An antibody Fv against thioredoxin

The starting design is an antibody Fv modelled against its target, a thioredoxin from Bacillota. Its CDR-H2 loop lies along a target helix, while CDR-H3 and CDR-L1 reach the adjoining loop and nearby surface.

Target sequence: MVNQLTRENFEKVIKENSIVVVEFYSATCKHCKKLEAGIAELSEEAGNEVYFGKVLVSDELALADEYEITSVPTLLYFKDGEIREKSIGFTHKLIIAENIKKL

Starting design: VH: QVQLQQSGPRLVRPSQTLSLTCAISGDSLFNDKIRWSWIRQSPSRGLEWLGRTFYLERWRNYYAVSVKSRITVNPDTSRNQFTLQLNSVTPEDTALYYCARAYVYPTLFEAVDYWGQGTLVTVSS VL: QSALTQPASVSGSPGQSITISCTGTSSDSGYYNYVSWYQQHPDKAPKVLLYDDSKRPSGVSSRFSGSKSGNTASLTISGLQAEDQADYHCSSAGPGGQLVFGGGTKLTVL

The predicted pose of the binder on its target:
Amino acid sequence: MVNQLTRENFEKVIKENSIVVVEFYSATCKHCKKLEAGIAELSEEAGNEVYFGKVLVSDELALADEYEITSVPTLLYFKDGEIREKSIGFTHKLIIAENIKKL
Amino acid sequence: QVQLQQSGPRLVRPSQTLSLTCAISGDSLFNDKIRWSWIRQSPSRGLEWLGRTFYLERWRNYYAVSVKSRITVNPDTSRNQFTLQLNSVTPEDTALYYCARAYVYPTLFEAVDYWGQGTLVTVSS
Amino acid sequence: QSALTQPASVSGSPGQSITISCTGTSSDSGYYNYVSWYQQHPDKAPKVLLYDDSKRPSGVSSRFSGSKSGNTASLTISGLQAEDQADYHCSSAGPGGQLVFGGGTKLTVL
Repeated sequence: MVNQLTRENFEKVIKENSIVVVEFYSATCKHCKKLEAGIAELSEEAGNEVYFGKVLVSDELALADEYEITSVPTLLYFKDGEIREKSIGFTHKLIIAENIKKL
Repeated sequence: QVQLQQSGPRLVRPSQTLSLTCAISGDSLFNDKIRWSWIRQSPSRGLEWLGRTFYLERWRNYYAVSVKSRITVNPDTSRNQFTLQLNSVTPEDTALYYCARAYVYPTLFEAVDYWGQGTLVTVSS
Repeated sequence: QSALTQPASVSGSPGQSITISCTGTSSDSGYYNYVSWYQQHPDKAPKVLLYDDSKRPSGVSSRFSGSKSGNTASLTISGLQAEDQADYHCSSAGPGGQLVFGGGTKLTVL
């Protein structure tokens, strides 16, 4: 399951989950829809081992800037509250899985 | 109607600081969809983005790598203006300088929708 | 590091259509993904013609159209008029979100 994140719950989610993958997206982004299909499949395969979240950048401009998000889609990979990896642009689900494995 | 009006000296000596001001009418420095930007143009480099300032919960500044060590862009909230300071100039900083309003679209890309009139700054001894 | 490449000049006659290319763009990466076009007459500031590859701001003639395919964006000017004689610049965002401009194209109307 991919959960919506906002300024209000972002830091709590990052701190309370060992592995978090966050997509920064927009509603009109063509490449985000392709990416989200792959993420949905990974979220079912990973079970509760990985928390998957998403942030709508048009509603969260300050949060996006705080994490240096300058384009969509962008994935941030968190391990134990720290950013360990970043994927910019469309990223195939197999590459996402490899990035998660290396955390 | 949005207008950007530039002011500042046109001749600056090498090693000195270039300072320009951009006055904004028809918009606010605090507009969170805007990036208040400086862009310069020269025959050898064409149009070159220098940096921007903007307000999202706090003032934020981002500068081009080529000038990052020498540039400051500051808001002046009481006058609804923003400034460019470029330190330690050389003749290669001779250019036509523009202030600009860059609008941030929902996919985070930026496009400049309003340009100042331009200020030709010559750096020579 | 990647840069946006434009032809140095193009020309056309009144009433014709012309196309100006901007190469180095992308359709599916985070960089150079959305292109803007600016018109600049001599001794004047640039003016936005198109953004988001093909969208026109209010007040811009429908004679200006844009498209993007592969790594090339295109500006097409139909029904060419004398006042279209100007410099044309493409722009997009590179690494770090910094705006990058093409080298510019001088359009001559003969």

Numbering runs sequentially along each chain. Heavy-chain F54, R60 and Y62 gather around target D65, with heavy-chain L56 against target L61 and A62, and heavy-chain E57 paired with target R7. Heavy-chain T107 meets target V72, and heavy-chain L108 meets target V57, I69 and T70. The light chain touches target H31, S71 and I88.

All structures and binding outcomes here are computed, not measured in a lab. Each round makes a change to the baseline, the best design so far.

1. Would you expect heavy-chain F54→M to destabilise the complex? Yes, the complex is likely destabilised. The ring rests against target D65, whereas methionine only grazes target L61. Heavy-chain Y62 also loses its hydrogen bond and packing with D65. A new salt bridge from heavy-chain R52 to D65 apparently cannot make up the difference.

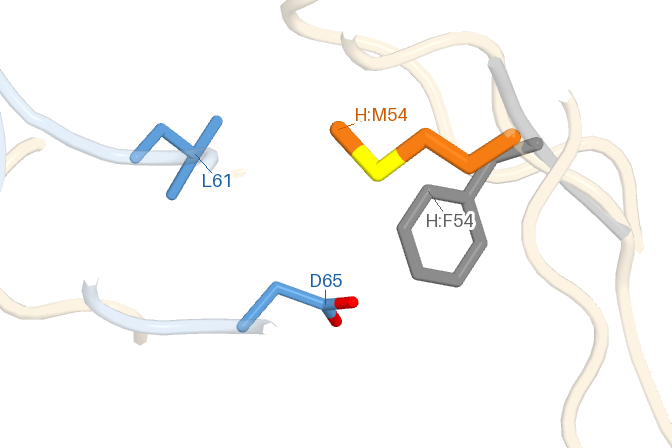
Heavy-chain F54→M near target L61 and D65, with the old side chain in gray, the new one in orange and target residues in blue. The close-ups each come from a single predicted structure, whose polar contacts are dashed; some don't hold up in repeat predictions, and the text doesn't count them.

2. Is heavy-chain L56→Y a neutral change as far as binding goes? No, it is predicted to be highly detrimental. Leucine fits against target L61 and A62, but with tyrosine the antibody cannot be placed reliably. The larger ring may be too bulky so close to the helix.

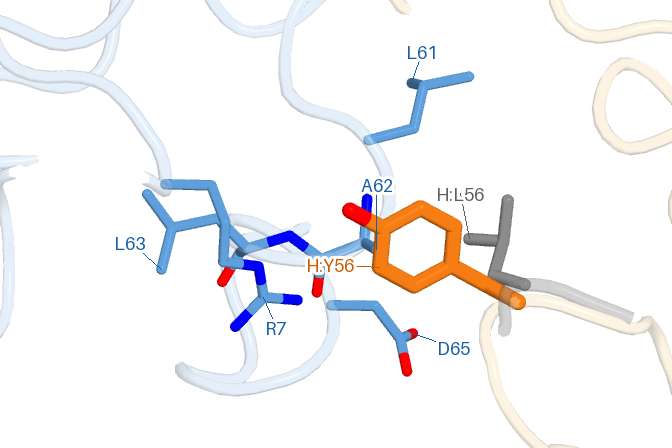
Heavy-chain L56→Y laid onto the earlier pose, with target R7, L61, A62, L63 and D65.

3. Relative to the baseline, would light-chain G96→L be expected to raise or lower binding? Neither; it likely leaves binding about the same, and glycine stays. Both residues merely brush target T70, so the added hydrophobic side chain seems to find little to cover.

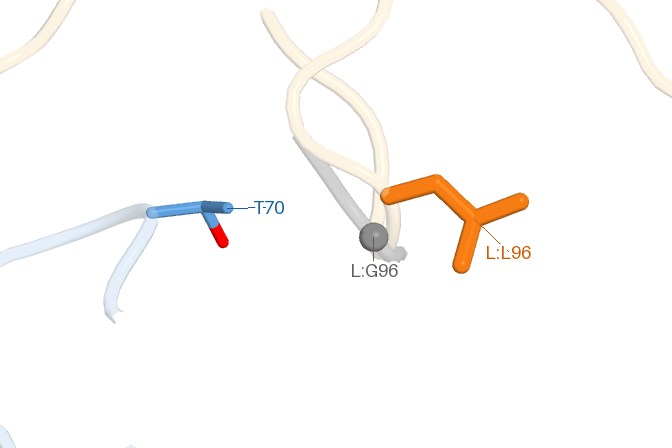
Light-chain G96→L beside target T70.

4. Does light-chain Y31→S reduce how well the antibody holds onto the target? No, the predicted hold is essentially unaffected. Tyrosine lies against target I88, while serine has no lasting contact, which suggests that this packing contributes little. The baseline keeps tyrosine.

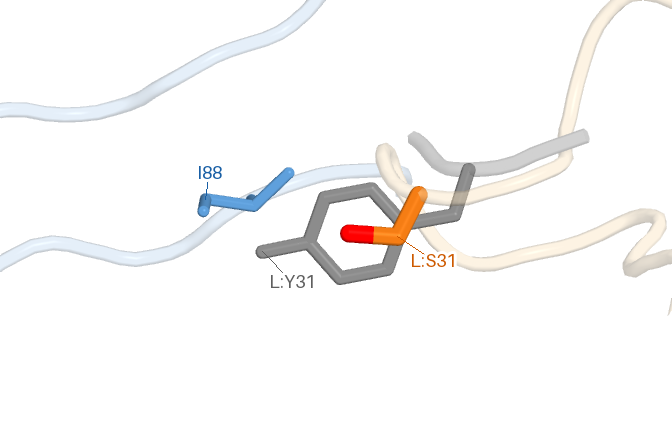
Light-chain Y31→S beside target I88.

5. Is the heavy-chain L108→G variant worse at binding than the baseline? Yes, it is predicted to be far worse. This CDR-H3 leucine nestles among target V57, I69 and T70, and without it no dependable pose emerges. Glycine probably leaves a largely hydrophobic patch uncovered and may also loosen the loop.

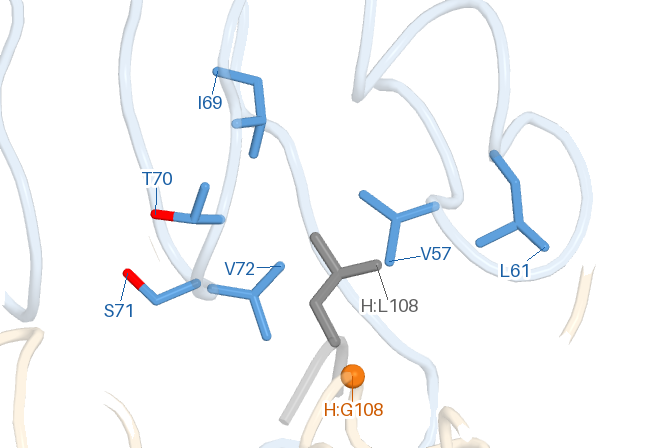
Heavy-chain L108→G laid onto the earlier pose, with target V57, L61 and I69 through V72.

6. Would you expect heavy-chain P106→L to destabilise the complex? Yes, it likely does. Proline sits at the edge of contact with target S26, V57 and S58. With leucine, the antibody adopts a different pose, and the new side chain meets target E45. A greasy group may be poorly suited to the original, partly polar surroundings.

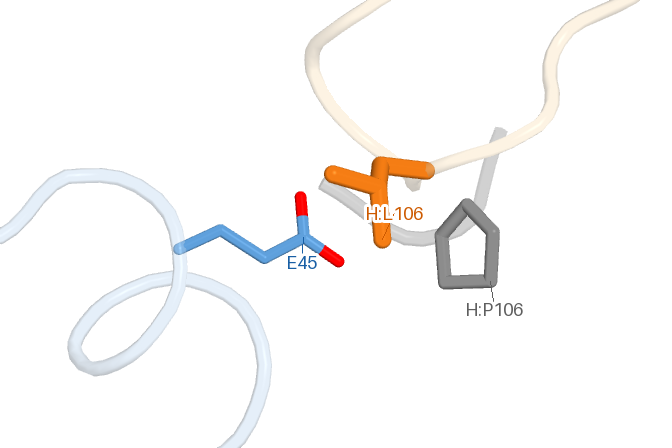
Heavy-chain P106→L near target E45, with the old binder laid onto the new pose.

7. Is heavy-chain T107→V neutral for binding? No, it is computed to be very detrimental. Threonine lies against target V72, while the valine variant has no convincing placement. The two side chains are similar in size, so the lost hydroxyl may matter, perhaps by shaping CDR-H3. The contacts alone do not explain the loss.

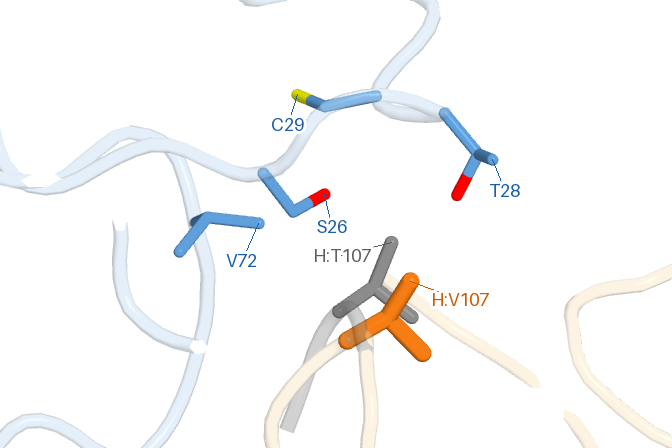
Heavy-chain T107→V with target S26, T28, C29 and V72.

8. Would heavy-chain L108→Q be expected to raise or lower binding? Lower it, most likely, and by a lot. Leucine's fit against target V57, I69 and T70 gives way to an uncertain pose. Glutamine offers comparable bulk but ends in a polar amide, suggesting that filling the space is not enough.

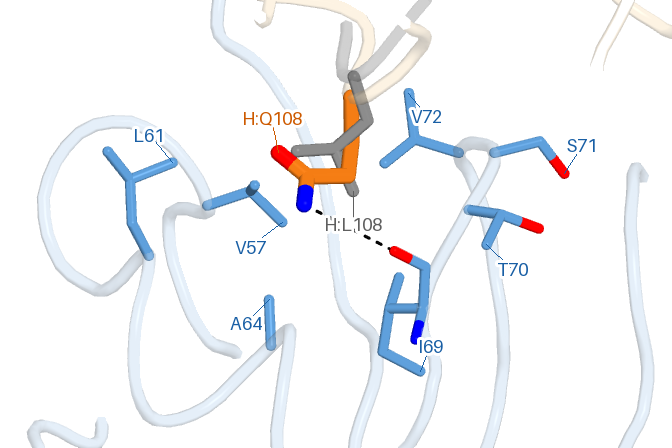
Heavy-chain L108→Q with target V57, L61, A64 and I69 through V72.

9. Does heavy-chain E57→K loosen the antibody's hold on the target? Yes, the modelled hold is reduced. Glutamate forms a salt bridge with target R7 and touches target A62. Lysine gives up both and brings a positive charge near the arginine, which probably repels it. Heavy-chain F54 also loses its packing against target D65.

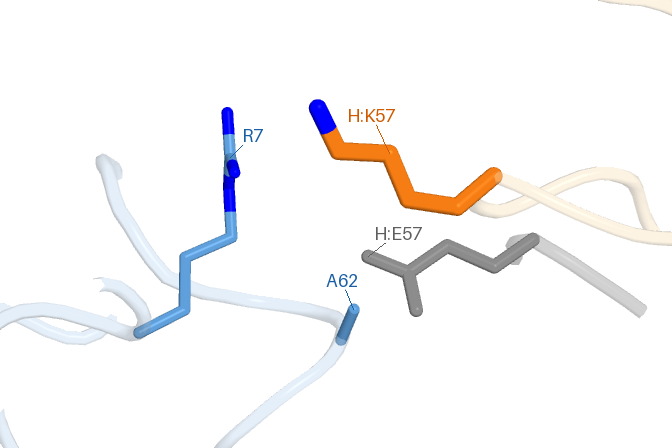
Heavy-chain E57→K with target R7 and A62.

10. Is the heavy-chain F54→L variant a poorer binder than the baseline? Yes, its predicted binding is worse. Leucine scarcely reaches target D65, where the ring rests. As with methionine, heavy-chain R52 gains a salt bridge to D65 while heavy-chain Y62 loses its hydrogen bond there. Together, these rounds suggest that the aromatic ring helps organise its neighbours.

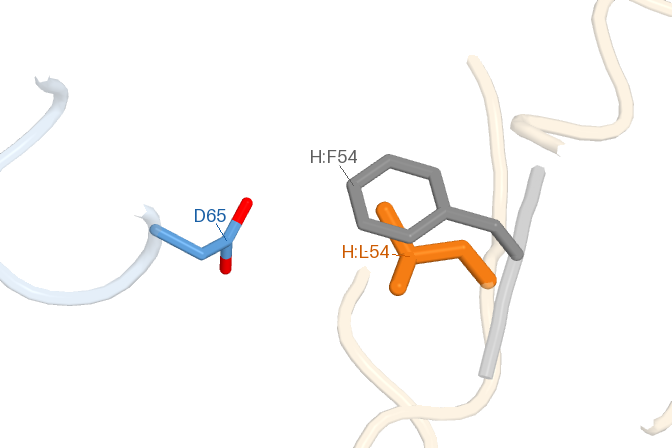
Heavy-chain F54→L beside target D65.

11. Would you expect heavy-chain L108→S to destabilise the complex? Yes, it is likely to be severely destabilised. Small, polar serine replaces the leucine lying against target V57, I69 and T70, and the antibody finds no settled position. Glycine, glutamine and serine all point to a need for hydrophobic bulk here.

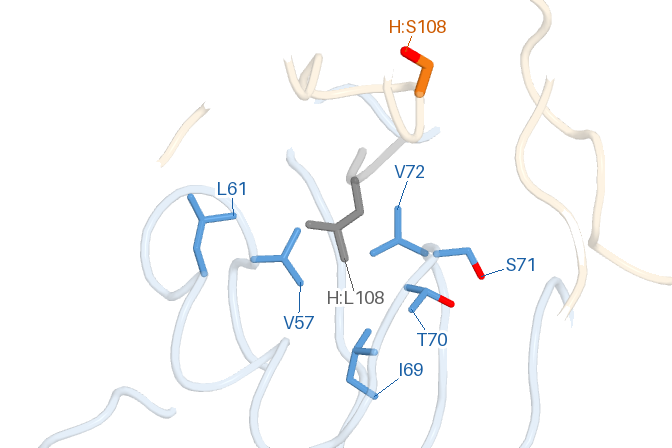
Heavy-chain L108→S laid onto the earlier pose, with target V57, L61 and I69 through V72.

12. Is heavy-chain R60→I a neutral change for binding? No, the prediction is strongly detrimental. Arginine lies along target D65 and forms a salt bridge with it; with isoleucine, the pose is in doubt. A short, uncharged side chain presumably lacks both the reach and the charge that suit this acidic helix.

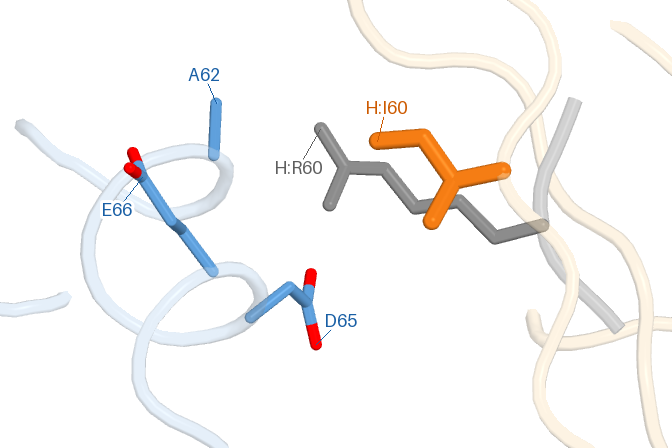
Heavy-chain R60→I with target A62, D65 and E66.

13. Relative to the baseline, would heavy-chain P106→E be expected to raise or lower binding? Raise it, most likely, and the change is carried forward. Where proline only skims the surface, glutamate packs against target S26 and T28 and hydrogen-bonds to T28. Heavy-chain L108 now reaches target V72, and light-chain Y34 hydrogen-bonds to that valine's backbone. Since leucine fares worse at position 106, the benefit probably comes from matching polar partners rather than simply removing proline.

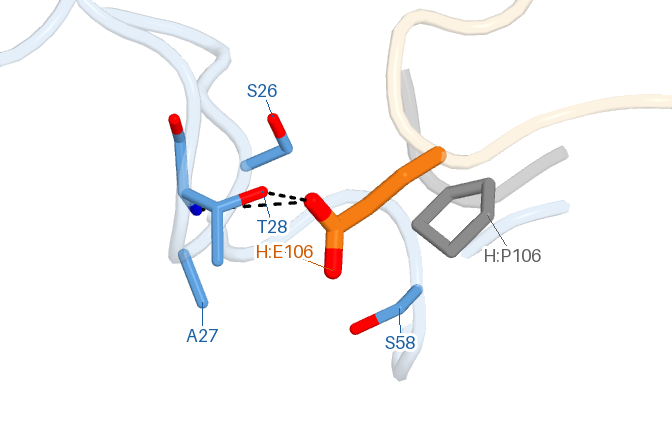
Heavy-chain P106→E with target S26, A27, T28 and S58.

14. Does light-chain G97→M reduce how well the antibody holds on? No, the predicted hold becomes firmer, and methionine joins the baseline. Glycine hardly meets target T70, whereas the long, flexible methionine extends from CDR-L3 to lie against target E68. Light-chain N33 gains a hydrogen bond to target S71, and light-chain Y34 packs against the same serine. These gains appear to outweigh the lost contact between heavy-chain L108 and target T70.

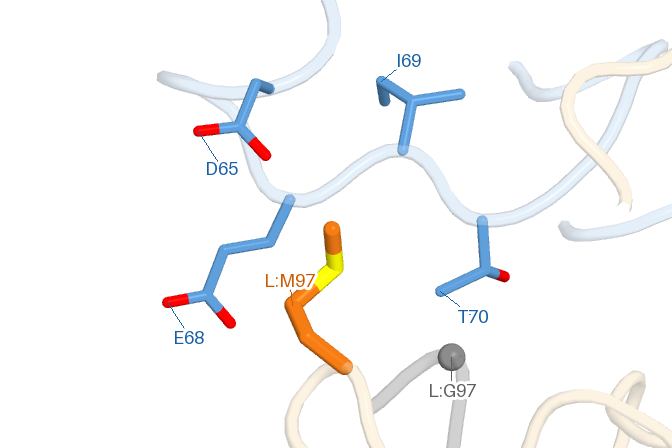
Light-chain G97→M with target D65, E68, I69 and T70.

15. Is the heavy-chain F109→M variant worse at binding than the baseline? No, it is predicted to be better, and it becomes the baseline. Both side chains make only glancing contact with target T70, so the contacts do not explain the gain. Methionine's flexibility might help CDR-H3 settle.

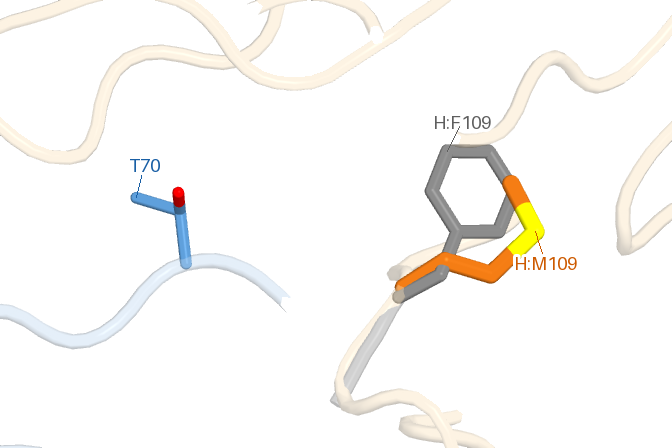
Heavy-chain F109→M beside target T70.

16. Would you expect heavy-chain E57→D to destabilise the complex? No, stability likely stays about the same, and glutamate is retained. The shorter aspartate loses the salt bridge to target R7 and the contact with target A62, while remaining near the like-charged target E66. Heavy-chain L56 gains contact with target D65. Set beside lysine's result, this suggests that the charge here matters more than the particular salt bridge.

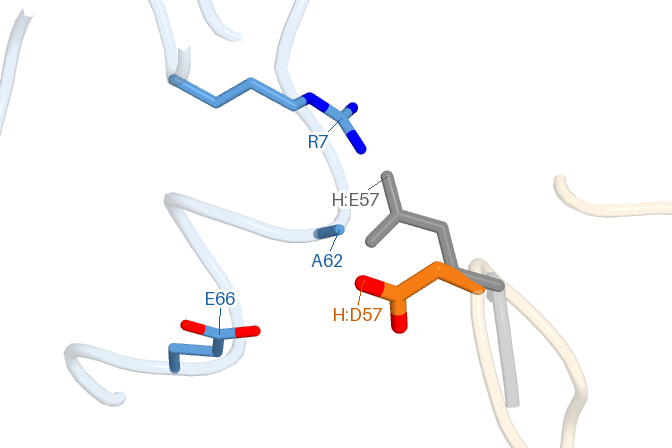
Heavy-chain E57→D with target R7, A62 and E66.

17. Is heavy-chain L56→I neutral as far as binding goes? Yes, it is predicted to be about neutral, so leucine stays. Isoleucine covers the same target residues, L61 and A62, and heavy-chain D32 picks up a contact with L61. Unlike tyrosine, it preserves leucine's size and aliphatic character, which may be why it is tolerated.

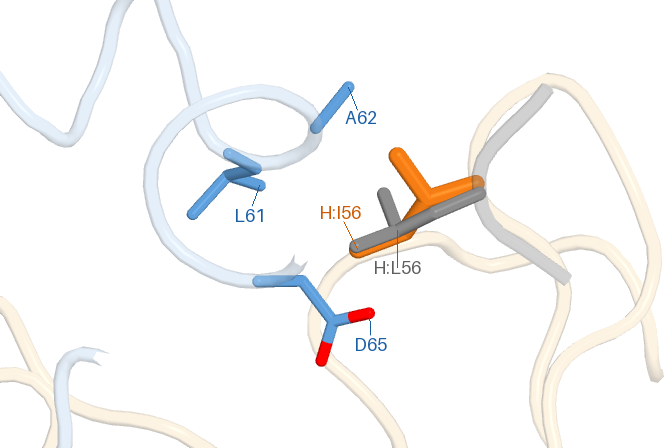
Heavy-chain L56→I with target L61, A62 and D65.

The best design overall carries heavy-chain P106→E + heavy-chain F109→M + light-chain G97→M. It is predicted to bind far better than the starting design, and its interface is modelled with confidence.

Final design: VH: QVQLQQSGPRLVRPSQTLSLTCAISGDSLFNDKIRWSWIRQSPSRGLEWLGRTFYLERWRNYYAVSVKSRITVNPDTSRNQFTLQLNSVTPEDTALYYCARAYVYETLMEAVDYWGQGTLVTVSS VL: QSALTQPASVSGSPGQSITISCTGTSSDSGYYNYVSWYQQHPDKAPKVLLYDDSKRPSGVSSRFSGSKSGNTASLTISGLQAEDQADYHCSSAGPGMQLVFGGGTKLTVL

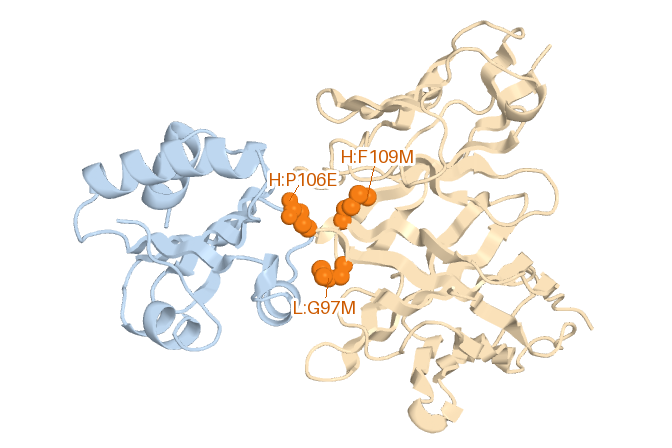
The whole final complex, with the target in pale blue, the binder in pale orange and the side chains that differ from the start as orange spheres.

Along the target's acidic helix, the predictions favor an aromatic ring at heavy-chain 54, a medium-sized aliphatic residue at 56, an acidic residue at 57 and arginine at 60. In the final model, that arginine forms salt bridges with target D65 and E66, while heavy-chain Y62 hydrogen-bonds to D65.

In heavy-chain CDR-H3, they favor glutamate at 106 for target S26 and T28, threonine at 107, whose backbone pairs with that of target V72, and leucine at 108 to cover target V57, I69 and V72. Methionine is preferred at light-chain 97, where it reaches target E68, and at heavy-chain 109 for less clear reasons. Light-chain 31 and 96 seem indifferent to the changes tried.

On the heavy chain, the predictions argue against losing the ring at 54, placing a positive charge at 57 or putting leucine at 106. They weigh most heavily against a bulky ring at 56, isoleucine at 60, valine at 107 and a small or polar residue at 108.